# Substitutions in a minibinder against DsrB

The target is protein DsrB from Chimaeribacter, possibly a single domain of it, and the binder is a 93-residue minibinder. All structures and binding outcomes here are computed predictions, and none has been measured in an experiment.

Target sequence: MQVNDLVTVKTDGGPRREGVILAVEQFNEGVMYLVQLEDYPTGIWFFNEVDSLDGTFVEPRTPPSSS

Starting design: MRRKAFRVLRMFAERYRDDPDVQKIVRKKRQRLRDLVERGESDEAIVVLLFDLLYELKEYVIKEQISPFMYFIKRVFGVSEESYRIYKRLILQ

The starting design lays helices 1 and 4 against the target's strands and neighboring loops. From helix 1, K4 and R7 form salt bridges with target E29 and E25, respectively, while M11 rests against target E25, F27, M32 and W45. From helix 4, P68, F69, Y71 and F72 cover a largely nonpolar surface that includes target F27, M32, F46, F47 and F57, and R75 pairs with target E49.

Each variant is made from, and compared with, the best design so far, called the reference. Substitutions are always in the binder.

## 1. R75K

The modeled complex suggests that R75K leaves binding about unchanged. In helix 4, lysine keeps the salt bridge that arginine makes with target E49, so either positive side chain seems able to serve this acidic residue. The starting design remains the reference.

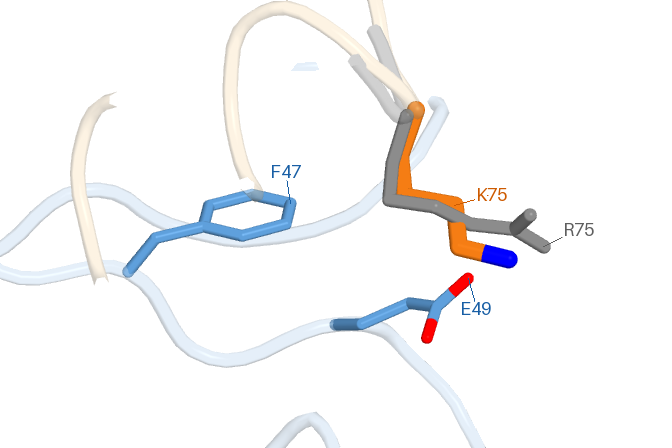
R75K beside target F47 and E49, with the old side chain in gray, the new one in orange and target residues in blue. Dashes in these pictures mark polar contacts in a single prediction; only those that persist from model to model count as bonds in the text.

## 2. V76N

V76N is predicted to be a roughly neutral change. The helix 4 valine touches target E29 and F47, whereas asparagine keeps only E29. Elsewhere, binder R15 and Q65 gain hydrogen bonds while helix 1 loses some other contacts. A hydrophobic side chain appears dispensable here, but the substitution is not kept.

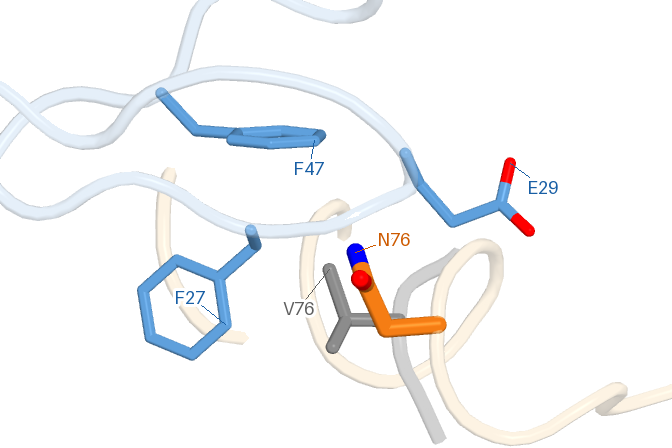
V76N with target F27, E29 and F47.

## 3. V76L

The V76L variant is predicted to bind far less tightly than the reference and is dropped. It cannot be placed reliably on the target, so what replaces valine's contacts with target E29 and F47 is unknown. Since asparagine is tolerated, leucine's greater bulk is a possible cause.

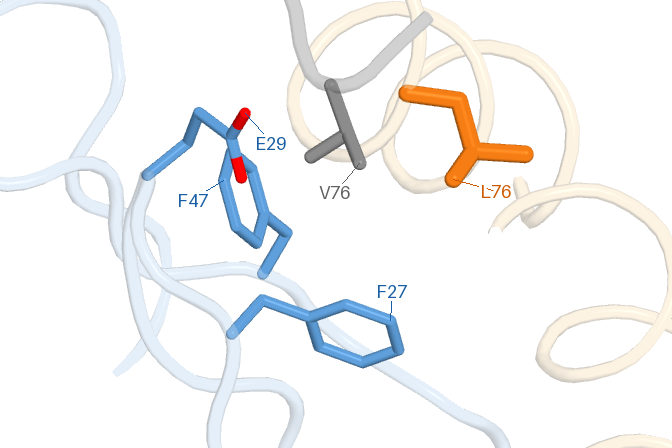
V76L laid onto the earlier design's pose, with target F27, E29 and F47.

## 4. I62L

Following I62L, the binder is expected to hold the target more strongly. In the loop before helix 4, isoleucine only grazes target I44, whereas leucine settles against target Y40. Moving the branch point farther from the backbone may help the side chain meet that ring.

Binder R15 also gains hydrogen bonds to target T42 and the G43 backbone, while binder F12, Y16 and P68 lose contacts, so the benefit may not be wholly local. This variant becomes the reference.

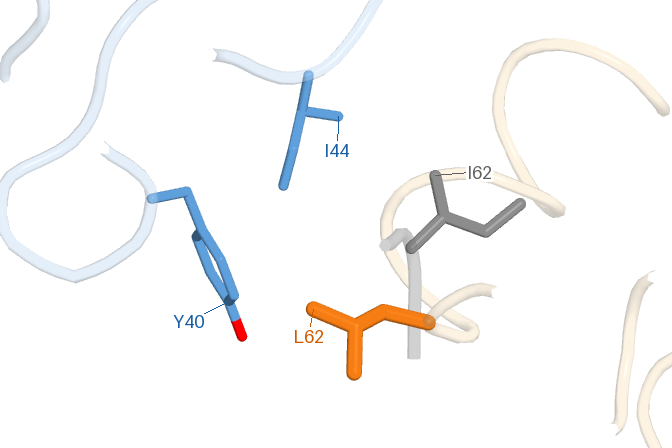
I62L with target Y40 and I44.

## 5. R7Y

Applied to the reference, R7Y disfavors binding in the model. The helix 1 arginine forms a salt bridge with target E25, hydrogen-bonds to the backbone of target Q26 and lies against target F27. Tyrosine retains only the F27 contact, which suggests that arginine's polar interactions matter. R7 stays.

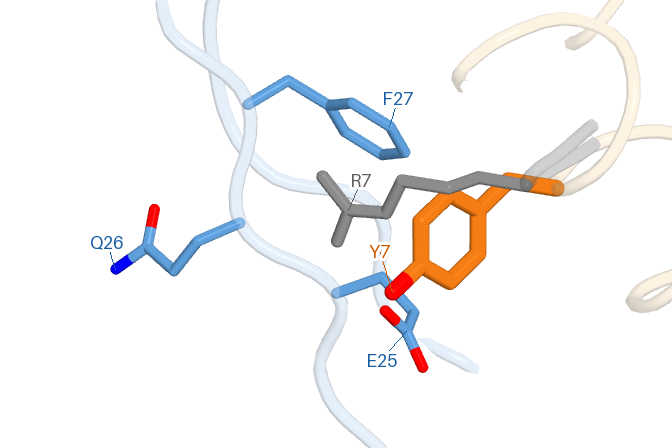
R7Y with target E25, Q26 and F27.

## 6. M11I

Here M11I is examined, and predicted binding is essentially unaffected. Isoleucine in helix 1 preserves methionine's contacts with target E25, F27 and W45 but does not reach target M32. The remaining coverage seems sufficient, and the reference is unchanged.

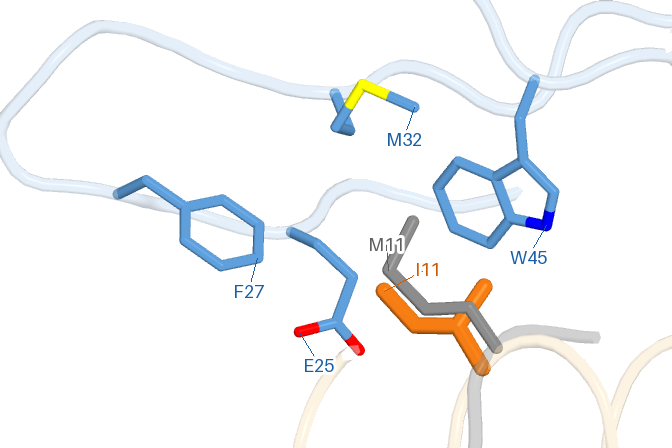
M11I with target E25, F27, M32 and W45.

## 7. F69H

Modeling suggests that F69H greatly loosens binding. In the reference, this helix 4 phenylalanine sits against target M32 and W45, but the variant yields no dependable arrangement to inspect. Histidine's smaller, more polar ring is plausibly a poor match for that nonpolar patch. F69 is retained.

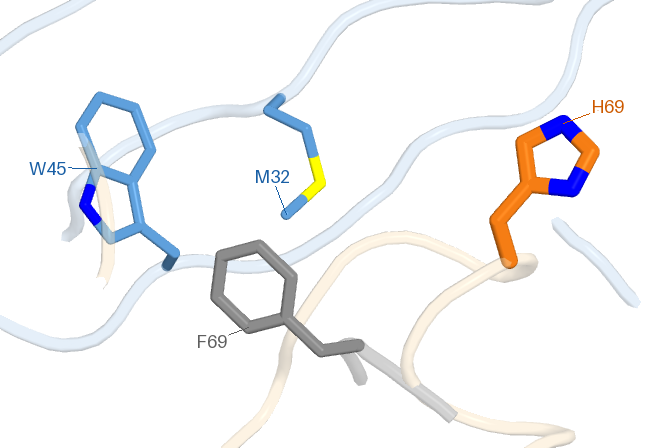
F69H laid onto the earlier design's pose, with target M32 and W45.

## 8. R7F

R7F is predicted to give a worse binder and is not kept. Phenylalanine spreads across target E25, F27, M32 and W45, but gives up the E25 salt bridge and the hydrogen bond to the target Q26 backbone. Binder M11 also loses touch with target E25 and M32. The ring appears to trade polar interactions for surface that its neighbor already covers, and new contacts from binder E64 and P68 do not make up the difference.

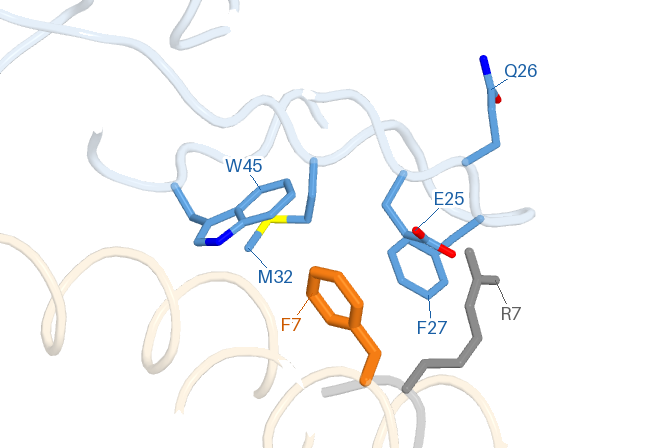
R7F with target E25, Q26, F27, M32 and W45.

## 9. R75A

The R75A variant is computed to bind less tightly than the reference. Alanine touches target F47 and E49 but cannot form the salt bridge with E49. Together with the tolerance for lysine, this points to a preference for a long, positively charged side chain. R75 stays.

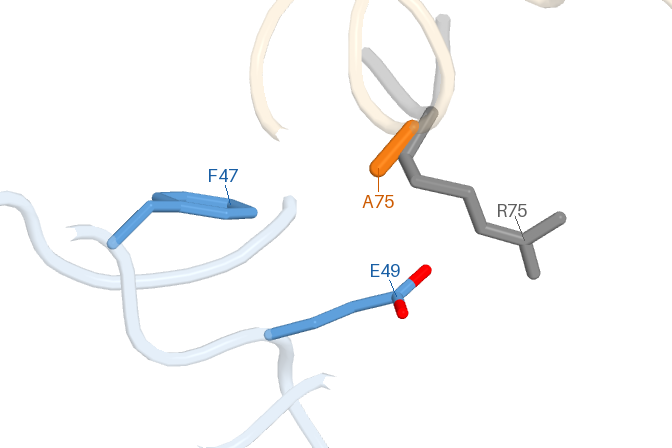
R75A with target F47 and E49.

## 10. M11V

Following M11V, predicted binding is weaker. Of methionine's partners, target E25, F27, M32 and W45, valine reaches only W45. The tolerated isoleucine also branches next to the backbone, so valine's shorter reach is a likelier cause than its branching. M11 is retained.

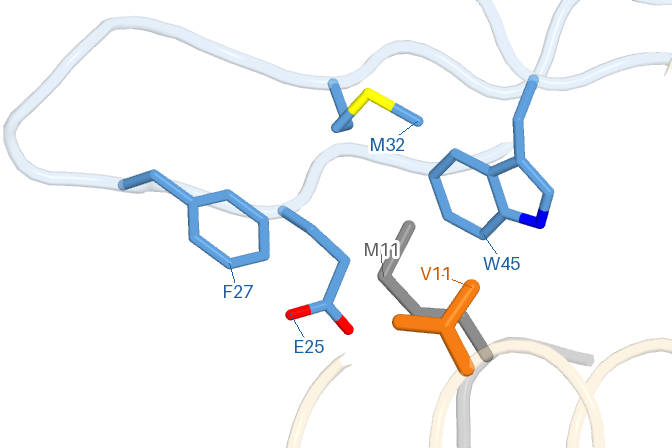
M11V with target E25, F27, M32 and W45.

## 11. F72K

Applied to the reference, F72K is predicted to disfavor binding severely and is discarded. The helix 4 phenylalanine nestles among target F27, M32 and F47, while the variant's placement is too uncertain for contacts to be read. Burying a charge in this hydrophobic cluster would probably be costly.

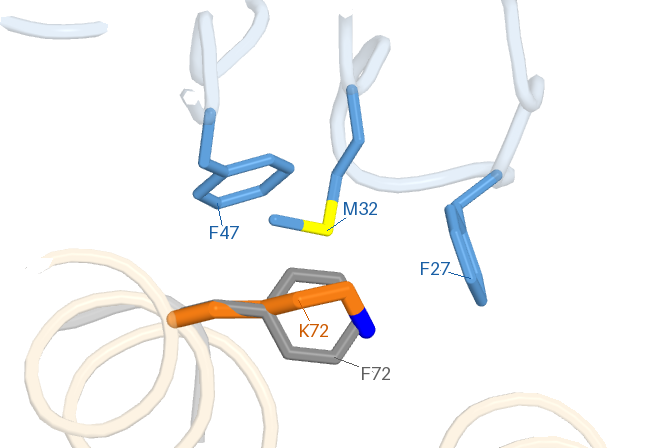
F72K with target F27, M32 and F47.

## 12. F72L

With F72L, computed binding is about the same. Leucine meets the same target residues, F27, M32 and F47, while binder P68 picks up target W45 and binder V76 picks up target F27. In this background, a nonpolar side chain seems adequate without an aromatic ring. The reference keeps F72.

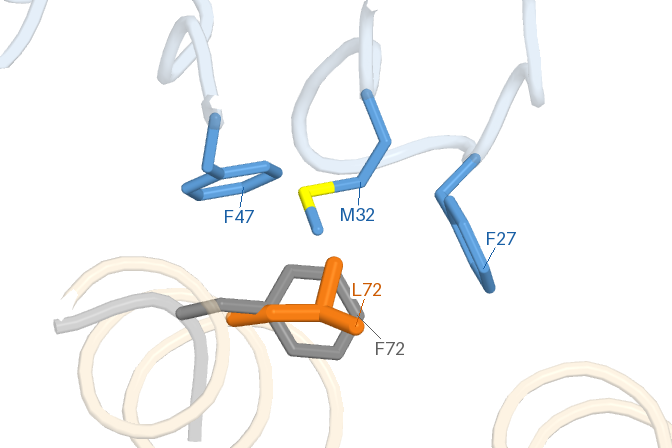
F72L with target F27, M32 and F47.

## 13. K4L

The modeled complex suggests that K4L loosens binding. In the reference, this helix 1 lysine leans on target F27 and forms a salt bridge with target E29. Leucine preserves only the F27 contact, making the lost charge pair the likely cause. K4 stays.

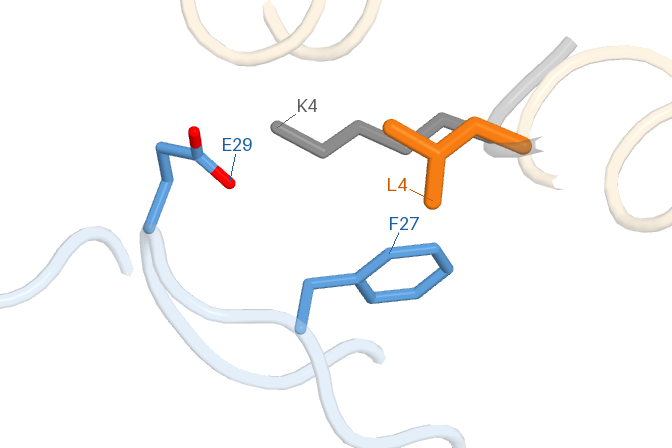
K4L with target F27 and E29.

## 14. I86R

I86R is expected to make a worse binder and is not carried forward. Position 86 lies in helix 5, where neither side chain touches the target consistently. Binder E64 gains a hydrogen bond to target Y40, but the contacts do not explain the decline.

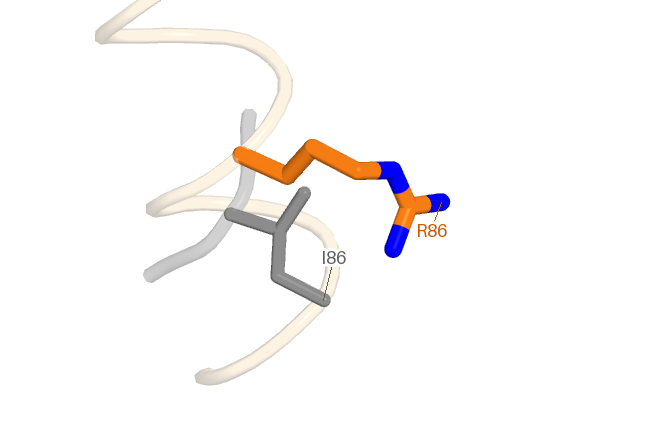
I86R, with no target residue close enough to be drawn.

## 15. R15K

The R15K variant is predicted to bind about as tightly as the reference. Lysine in helix 1 keeps the hydrogen bond to the target G43 backbone and touches target L34, while giving up arginine's contacts with target T42 and W45. A long hydrogen-bond donor of either kind may be enough. The reference is unchanged.

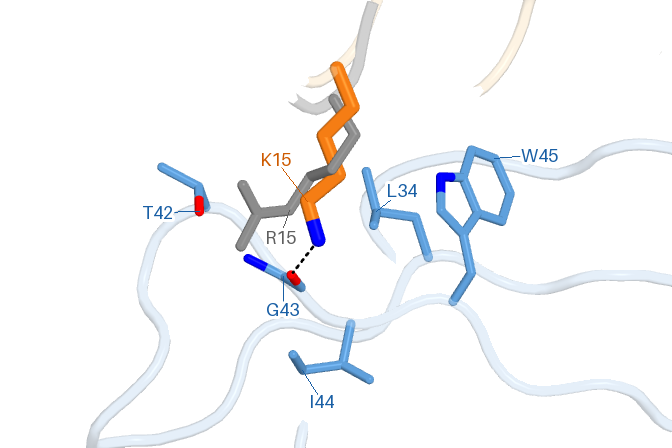
R15K with target L34, T42, G43, I44 and W45.

## 16. P68Q

Following P68Q, the binder is predicted to bind far more strongly. In the reference, this helix 4 proline touches only target F46. Glutamine extends along target W45, F46 and F57 and hydrogen-bonds to the backbone of target F47. Its length and amide group probably let it cover aromatic surface while satisfying a backbone group in the strand.

Elsewhere, binder L62 gains contact with target I44, and binder R15 and E64 gain hydrogen bonds to the backbones of target T42 and D12, respectively, although binder Y71 no longer rests against target E49. Removing proline's backbone constraint may therefore help the wider interface settle. This variant, which also carries I62L, becomes the reference.

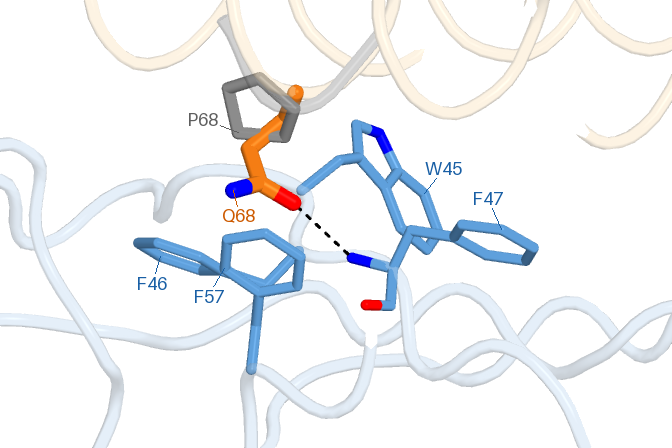
P68Q with target W45, F46, F47 and F57.

## 17. F72L

Applied to the reference containing Q68, F72L disfavors predicted binding and is not kept. Leucine still meets target F27, M32 and F47. Some contacts are gained nearby, but binder E64 loses its hydrogen bond to the target D12 backbone and binder V76 loses target F47. The fit with Q68 may depend more on the full ring, so a substitution that is neutral in one background needs checking again in another.

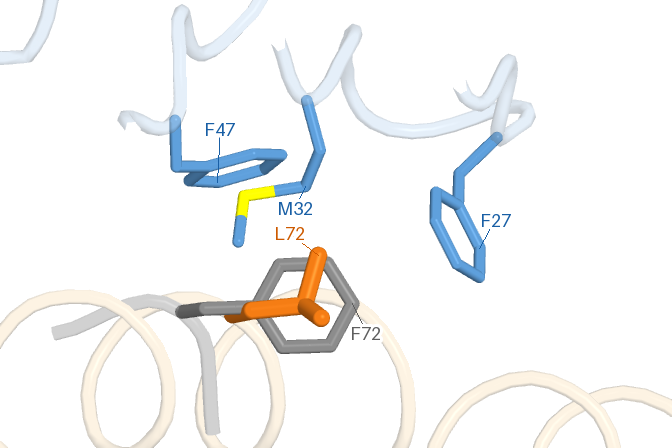
F72L with target F27, M32 and F47.

## 18. R7F

Here R7F is examined alongside Q68, and modeled binding is greatly diminished. Phenylalanine again sacrifices the salt bridge with target E25 and the hydrogen bond to the target Q26 backbone, instead lying across target E25, F27, M32 and W45. Binder M11 now loses target F27 as well as E25 and M32, which may contribute to the larger penalty. R7 stays.

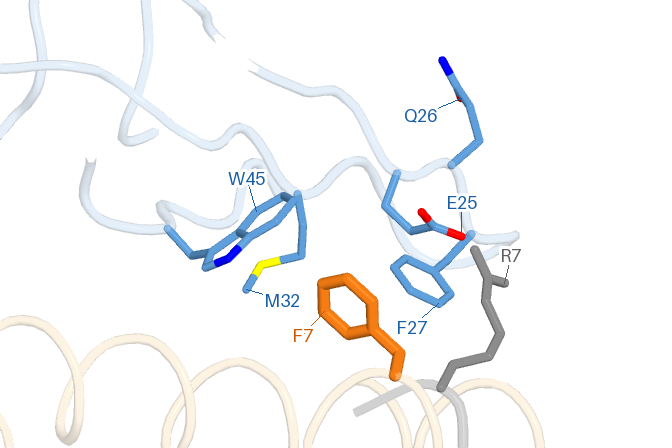
R7F with target E25, Q26, F27, M32 and W45.

## The final design and what the target wants

The best design carries I62L and P68Q. It is predicted to bind far better than the starting design, and its interface is modeled with confidence.

Final design: MRRKAFRVLRMFAERYRDDPDVQKIVRKKRQRLRDLVERGESDEAIVVLLFDLLYELKEYVLKEQISQFMYFIKRVFGVSEESYRIYKRLILQ

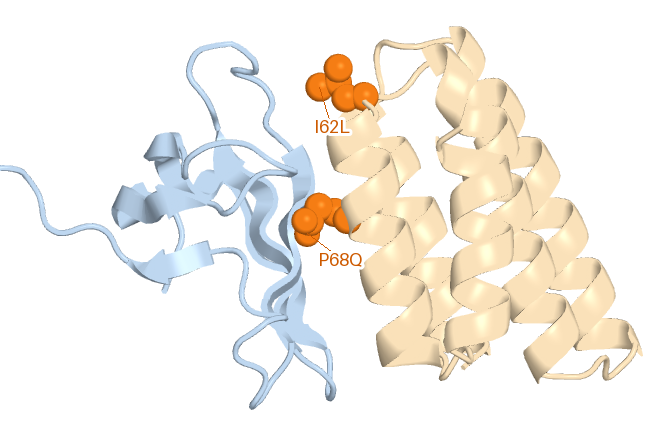
The whole final complex, with the target in pale blue, the binder in pale orange and the side chains changed by I62L and P68Q as orange spheres.

The predictions favor a binder that covers target F27, M32, W45 and F47 with sizable nonpolar side chains. That means methionine or isoleucine at binder position 11 and phenylalanine at 69 and 72, with leucine at 72 tolerated only before P68Q. They also favor leucine at 62, against target Y40 and I44, and especially glutamine at 68, which lies along aromatic residues while hydrogen-bonding to the target backbone.

Around this center, the predictions favor positive side chains facing the target's acidic residues: binder K4 with target E29, binder R7 with target E25, and arginine or lysine at binder position 75 with target E49. Either of those residues also serves at position 15, beside the target G43 backbone.

The predictions argue against removing those salt bridges, placing an aromatic ring at 7, shortening 11 to valine, or introducing histidine at 69 or lysine at 72. Leucine at 76 and arginine at 86 are also disfavored, for less certain reasons.